# Interface edits in a minibinder against a HEAT repeat protein

The target was a HEAT repeat domain-containing protein from Gammaproteobacteria.

Target sequence: MPCGAVRALGDTDLGSAVDPVYTAYRDNDNELVRRSVVRVLRRLEEFPGAQDAMLEILEDRLNQADTQ

Starting binder sequence: MSKKEEEVLKEIKEVLEELEPEIKKKLKRAKKNGDPNAERLEKLERIYYRLIKAMSKNEDPSELIELAKLFISLFKKL

Folding the sequences together gives this model.
């Protein structure tokens, strides 16, 4: 289950978890998975990679709002 | 769309609008000081205007509330 894997990666508190967590966001249209990813990235916010991923997510979500 | 969500959206939009001068100030300083966050802050400033515009449409208040929370959290970190 992607939500469970995303939570487990976040529980590591490791910067190396950012890339697989963000990949889960990009690979999934499931809003529960996507919300879990955002929650984990906020937990990892001290890592520059997580900051970049959150910026990308903000842009992506706003792009989706524009097309609706 | 609950009446409570519309009220929260309005309140968090006001918080974001109060941040605008702080975003501009922090970006100016970051560029002047060669701060590695300058590029992230430039992106964040562009996102600010898009987010305010989207919030004015009020089409999905729960989504926009969550995006605003993420924005504020990220700005405080940068």
């Amino acid at each position: 289950m992607p939500c469970g894997a995303v939570r487990a990666l976040g529980d590591t508190d490791l910067g190396s978890a950012v890339d697989p967590v963000y990949t889960a966001y990009r690979d999934n249209d499931n809003e529960l998975v996507r919300r879990s990813v955002v929650r984990v990235l906020r937990r990892l916010e001290e890592f520059p990679g997580a900051q970049d991923a959150m910026l990308e997510i903000l842009e992506d979500r706003l792009n989706q709002a524009d097309t609706q | 769309m609950s009446k409570k969500e519309e009220e929260v959206l309005k309140e968090i939009k006001e918080v974001l609008e109060e941040l605008e001068p702080e975003i501009k100030k922090k970006l100016k300083r970051a560029k002047k000081n060669g701060d590695p966050n300058a590029e992230r802050l430039e992106k964040l400033e562009r996102i600010y205007y898009r987010l305010i515009k989207a919030m004015s449409k009020n089409e999905d208040p729960s989504e926009l509330i969550e995006l605003a929370k993420l924005f504020i959290s990220l700005f405080k970190k940068l």

All structures and outcomes described here were computed predictions, and none was verified by measurement.

## L51E/L67I

The first step edited binder L51 in helix 2, which lay against target L62, and L67 in helix 3, which touched target L58, R61 and L62. The L51E/L67I variant was predicted to bind far worse, so the starting binder remained the working design. No reliable complex emerged. A charge beside a nonpolar patch, a reshaped leucine contact, or both may have been responsible.

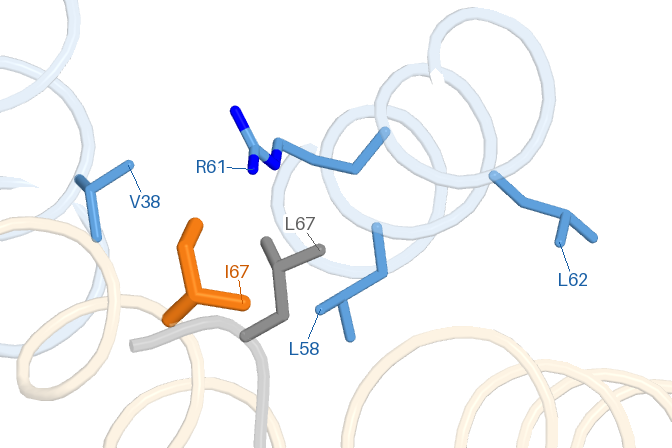
Binder edit L67I, with the old side chain in gray, the new in orange, and target V38, L58, R61 and L62 in blue. Throughout, dashed lines are the polar contacts of just the one model drawn; the text counts only contacts that most of the models share.

## R50Y/E63L

Binder R50 in helix 2 touched target L62, hydrogen-bonded to N63 and paired with D66; binder E63 in helix 3 paired with target R61. With R50Y/E63L in place, predicted binding weakened, and both edits were dropped. Y50 lay against target R61, L62 and A65, and L63 against target R35. This packing apparently did not repay the lost polar bonds.

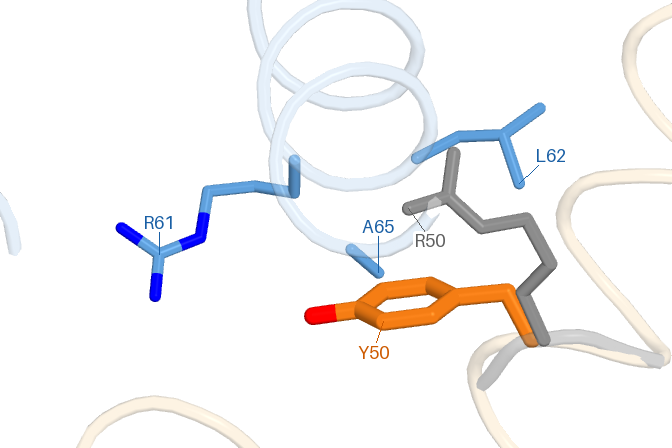
R50Y beside target R61, L62 and A65, with the old binder laid onto the new pose.

## N37L/E59D

Binder N37 in helix 2 only grazed target Q51, and the binder's loop residue E59 had no lasting contact. The complex bearing N37L/E59D was modelled as looser than that of the working design, which was retained. Neither new residue engaged the target, and binder I47 lost contact with target E59. The contacts offered little explanation.

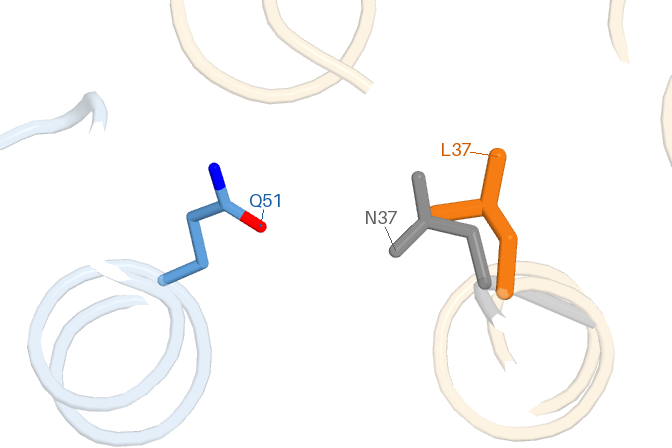
N37L near target Q51.

## I47M/L78Y

Binder I47 in helix 2 rested on target L58 and E59, and the terminal L78 on target Q51. The I47M/L78Y variant was predicted to bind worse and was set aside. M47 additionally reached target L55 and L62, but Y78 only brushed target Q51 and L55, and binder L44 and K77 lost contacts. Methionine's wider reach perhaps failed to offset poorer seating elsewhere.

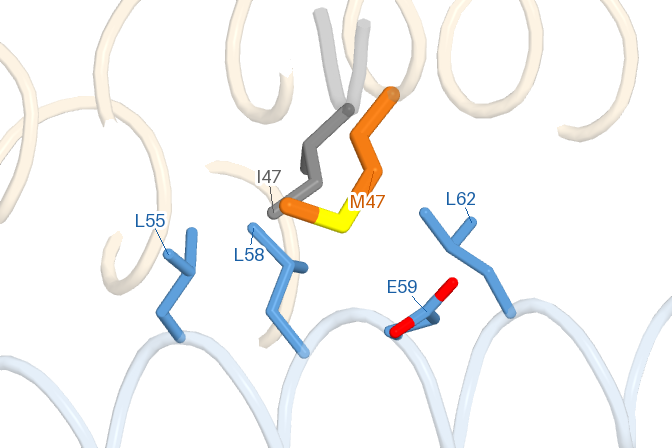
I47M among target L55, L58, E59 and L62.

## R40E/L70Y

Binder R40 in helix 2 paired with target D52 and touched L55, while L70 in helix 3 sat among target V38, R42, M54 and L58. With R40E/L70Y, the binder was expected to bind far worse, and neither edit was kept. It could not be placed on the target with confidence. Repulsion from D52 and crowding by the tyrosine ring were both plausible causes.

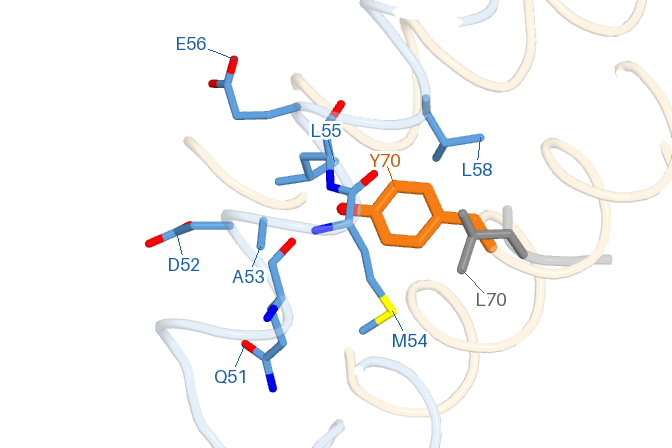
L70Y near target M54, L55 and L58, with the variant laid onto the earlier design's pose.

## L44I/L70N

This step edited binder L44 in helix 2, which touched target L55, and again L70, beside target V38, R42, M54 and L58. The L44I/L70N complex was computed to be looser, leaving the working design unchanged. I44 preserved its contact. N70 hydrogen-bonded to target R42 and touched M54 but no longer V38 or L58, suggesting poorer coverage of the nonpolar surface.

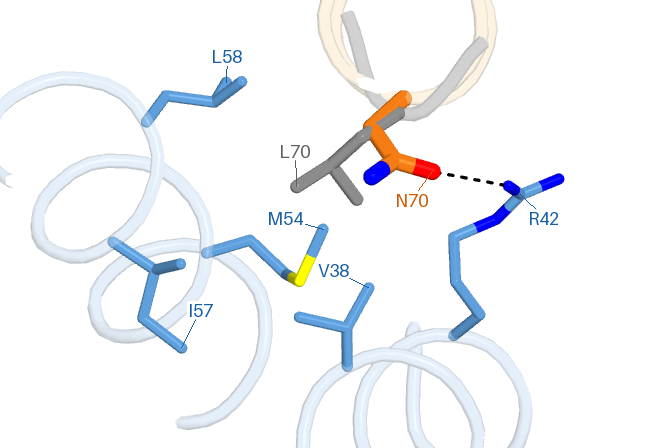
L70N among target V38, R42, M54 and L58.

## E63M/L64F/L70T

In binder helix 3, E63 paired with target R61, L64 had no stable contact, and L70 occupied the site around target M54. The E63M/L64F/L70T variant was predicted to bind better and became the working design. M63 lay along target R61, and F64 grazed target L62 and A65. T70 hydrogen-bonded to target R42 while retaining M54 and, unlike asparagine, L58. Binder E66, K69 and S73 also engaged R42. Threonine's hydroxyl and methyl groups may have suited this partly polar site, although no edit was tested alone.

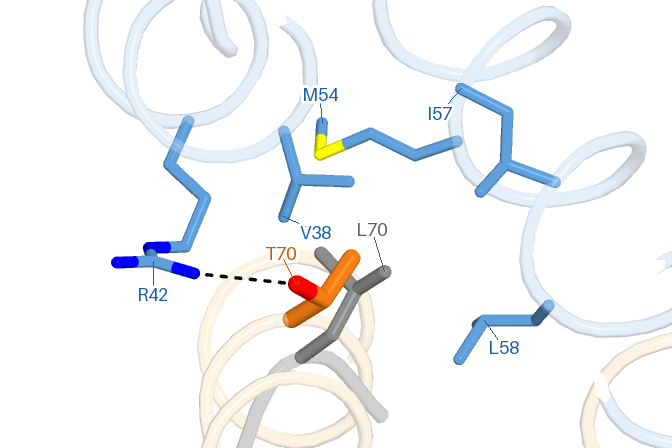
L70T among target V38, R42, M54 and L58.

## N37A/F64M

Binder N37 made only glancing contact with target Q51, as did F64 with target L62 and A65. With N37A/F64M in place, predicted binding was far weaker, and the pair was discarded. Neither replacement held a contact, and binder K69 left target R42. These small changes did not explain so large a loss.

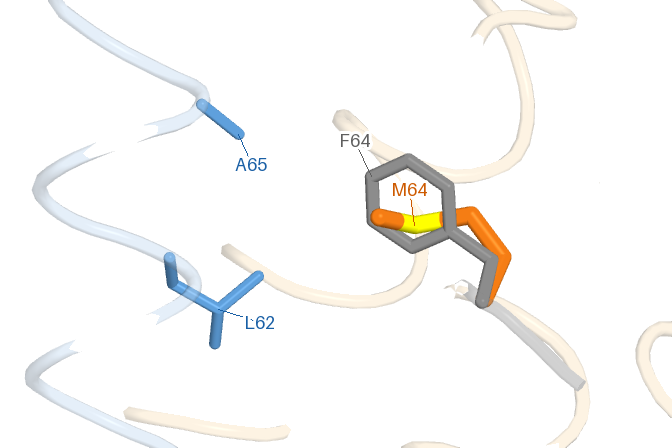
F64M near target L62 and A65.

## I47V/A54E/E66V

In binder helix 2, I47 touched target L58 and A54 brushed target L62; in helix 3, E66 touched target R35 and paired with R42. The complex bearing I47V/A54E/E66V was modelled as far looser, and the edits were dropped. V47 kept its contact, E54 met target L62 close to the acidic D66, and V66 touched target V38. Charge repulsion and the loss of bonds to R42, from both E66 and T70, probably contributed.

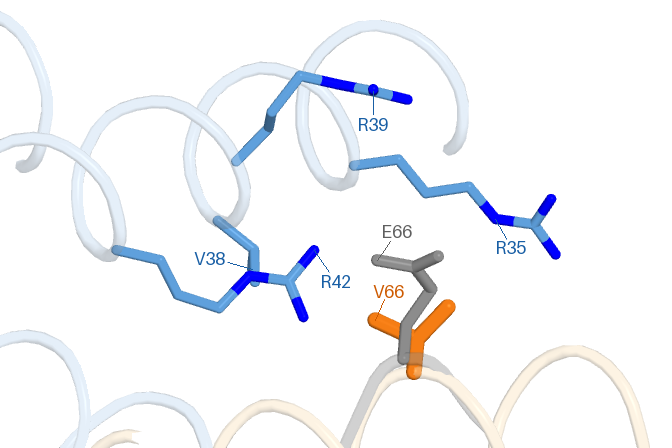
E66V beside target R35, V38, R39 and R42.

## S73Q/L74A

Late in binder helix 3, S73 touched target R42 and hydrogen-bonded to E45, while L74 nestled among target Q51, M54 and L55. The S73Q/L74A variant was predicted to bind far worse and was not retained. Q73 added hydrogen bonding to R42, but A74 offered only a backbone hydrogen bond to Q51. The polar gains apparently could not replace leucine's nonpolar bulk.

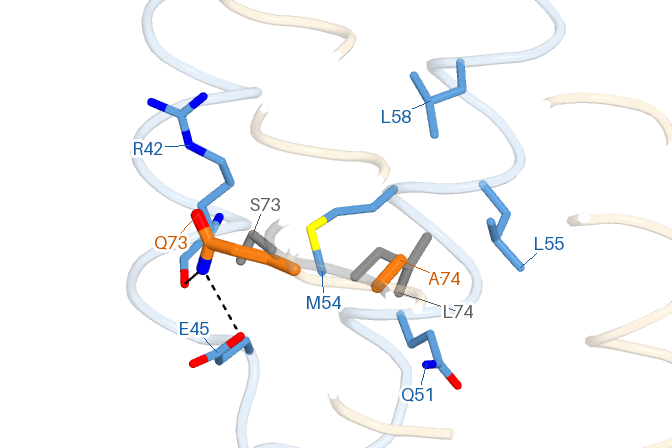
S73Q/L74A facing target R42, E45, Q51, M54 and L55.

## K43R/K76R

Binder K43 in helix 2 leaned on target L55, whereas K76 in helix 3 had no regular partner. With K43R/K76R, the binder was expected to bind better, and both edits were carried forward. R43 kept the L55 contact and formed salt bridges with target E56 and E59, while R76 paired with target E45. Arginine's longer reach and broad charged group likely suited these acids.

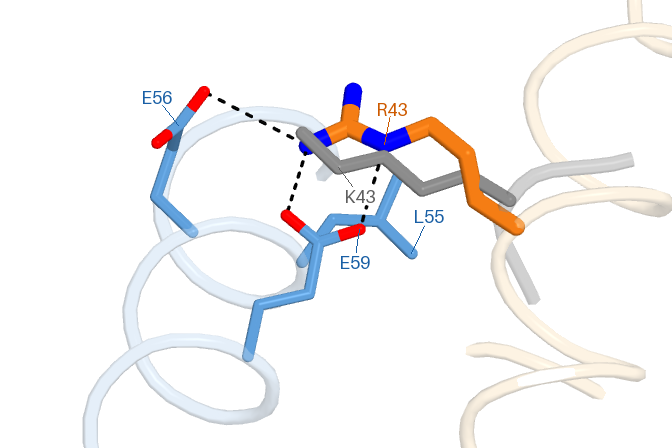
K43R beside target L55, E56 and E59.

## I47P/R50A/E66G

Binder I47 touched target L58 and E59, R50 engaged target L62, N63 and D66, and E66 met target R35 and R42. The I47P/R50A/E66G complex was computed to be far looser, so the working design stood. P47 spread onto target L62 and N63, A50 kept only L62, and G66 bonded to target R42 through its backbone. Although binder R46 took over target D66, the original salt bridges were gone, and proline and glycine probably destabilized their helices.

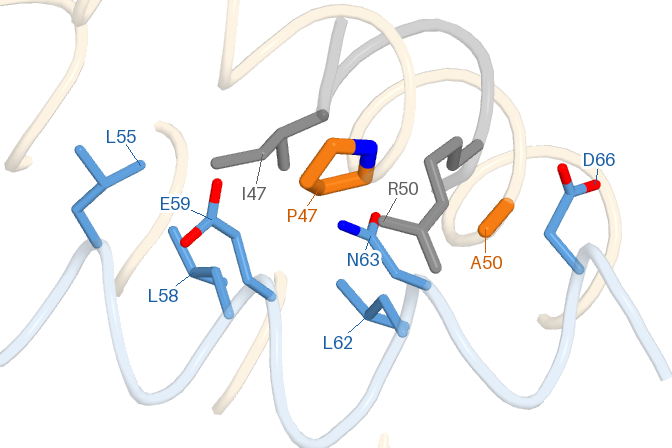
I47P/R50A facing target L58, E59, L62, N63 and D66.

## R43A/R50E

Binder R43 formed salt bridges with target E56 and E59, as did R50 with target D66. The R43A/R50E variant was predicted to bind far worse and was discarded. A43 merely skimmed target L55 and E59, and E50 touched only target L62. The likely cause was the loss of positive charge opposite this acidic stretch.

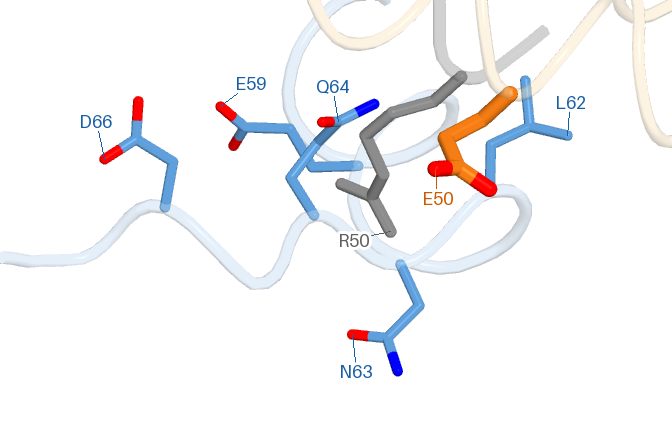
R50E near target E59, L62, N63 and D66.

## L16V/P61V

Neither binder L16 in helix 1 nor P61 in helix 3 consistently touched the target. With L16V/P61V in place, predicted binding improved, giving a new working design. The valines also stayed out of contact, but binder K57 gained a hydrogen bond to the backbone of target A65, and M63 reached target R34. Binder S62 traded its hydrogen bond with target R35 for packing, and L44 left target L55. The helices may have resettled, although the contacts did not establish a cause.

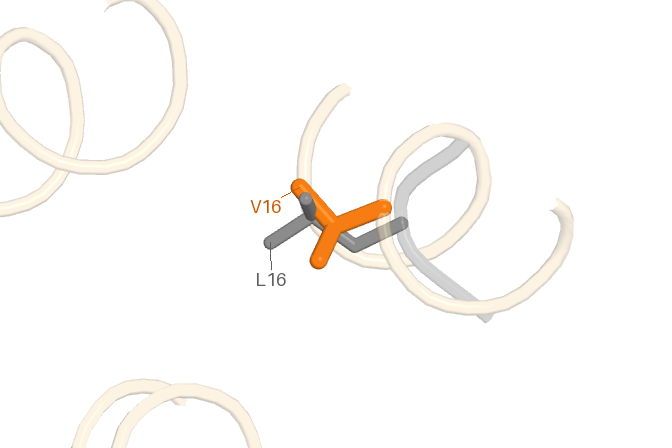
L16V, with no target residue near enough to be drawn.

## I47V/R50E

Binder I47 now touched target L58, E59 and L62, while R50 bonded to target N63, D66 and the L62 backbone. The complex bearing I47V/R50E was modelled as looser, and neither edit was kept. V47 no longer reached L62, and E50 touched it without retaining arginine's polar bonds. Reduced bulk and reversed charge could each have contributed.

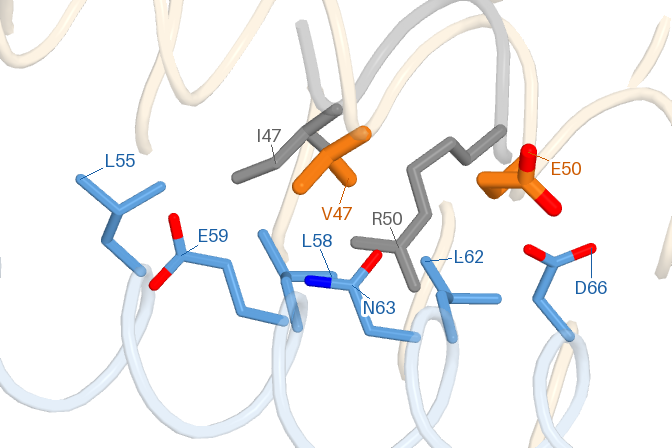
I47V/R50E facing target L58, E59, L62, N63 and D66.

## L67F/R76W

Binder L67 rested on target L58 and R61, while R76 no longer held a steady contact. The L67F/R76W variant was predicted to bind far worse and was set aside. F67 kept the same partners and W76 found none, but binder L51, K57 and S62 lost contacts with target L62, A65 and R35, respectively. The larger ring at position 67 may have displaced its surroundings.

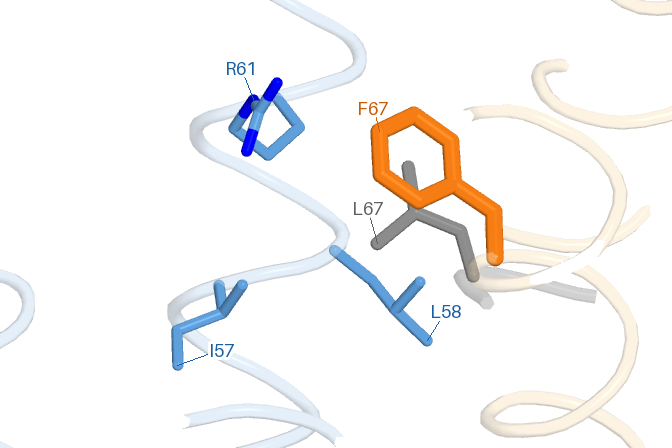
L67F beside target I57, L58 and R61.

## M63E/R76K

Binder M63 spanned target R34, R35 and R61, and R76 remained unpaired. With M63E/R76K restoring the starting residues, predicted binding weakened, and the working design was retained. E63 regained its salt bridge with R61 but did not reach R34 or R35, while K76 stayed free. Methionine's broad packing thus seemed more useful than the ion pair, although an effect at position 76 could not be excluded.

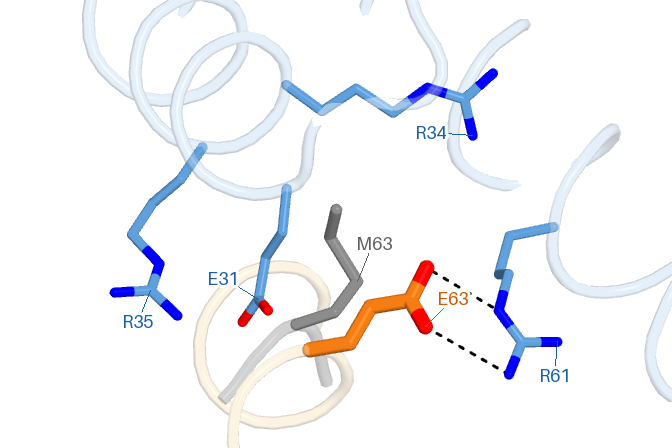
M63E among target E31, R34, R35 and R61.

## L51T/K57R

In binder helix 2, L51 lay against target L62, and K57 hydrogen-bonded to the backbone of target A65. The L51T/K57R complex was computed to be looser, and both edits were dropped. T51 scarcely reached L62, R57 had no lasting contact, and binder R50 lost its bond to the L62 backbone. This end of the interface had probably loosened.

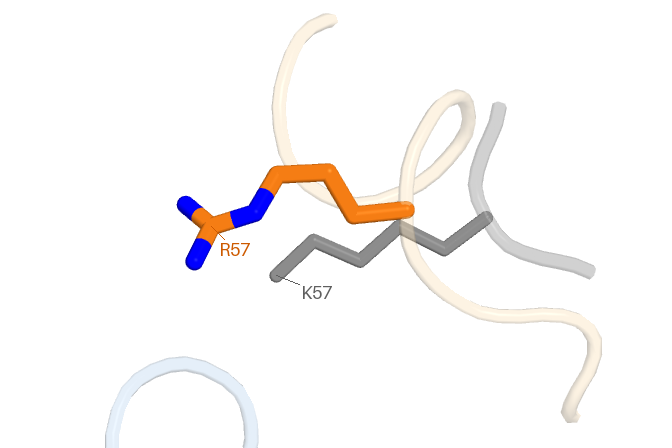
K57R, with the old binder laid onto the new pose and no target residue near enough to be drawn.

## The final design

The best design carried L16V/K43R/P61V/E63M/L64F/L70T/K76R. It was predicted to bind far better than the starting binder, through a confidently modelled interface.

Final binder sequence: MSKKEEEVLKEIKEVVEELEPEIKKKLKRAKKNGDPNAERLERLERIYYRLIKAMSKNEDVSMFIELAKTFISLFRKL

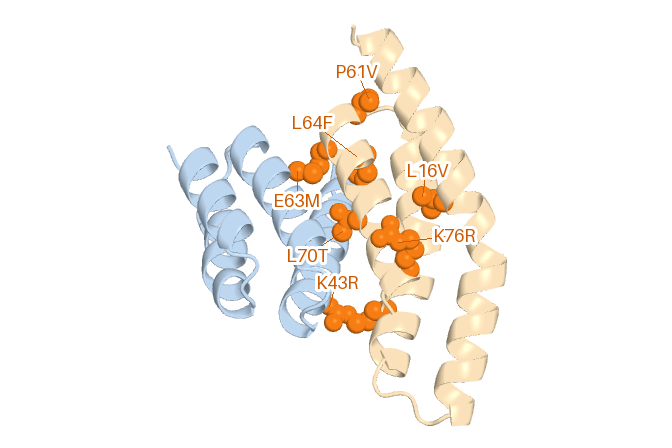
The final complex, with the target pale blue, the binder pale orange, and side chains differing from the start as orange spheres.

## What the target wanted from a binder

The predictions favored aliphatic side chains at binder I47, L51, L67 and L74, covering target M54, L55, L58 and L62. Along helix 2, they favored arginines at positions 40, 43 and 50, facing target D52, E56, E59 and D66, with K57 reaching the backbone of target A65. In helix 3, the preferred arrangement placed a flexible, nonpolar M63 among target R34, R35 and R61, with F64 beside it. An acidic E66 and the small hydroxyl-bearing T70 and S73 surrounded target R42, while binder K77 lay against target E45 and E46.

Because edits always came in groups, these individual preferences remained inferences. The predictions argued against acids facing the target's acidic stretch, aromatic rings at binder positions 67 and 70, smaller side chains at 47, 51 and 74, and proline or glycine within the contacting helices.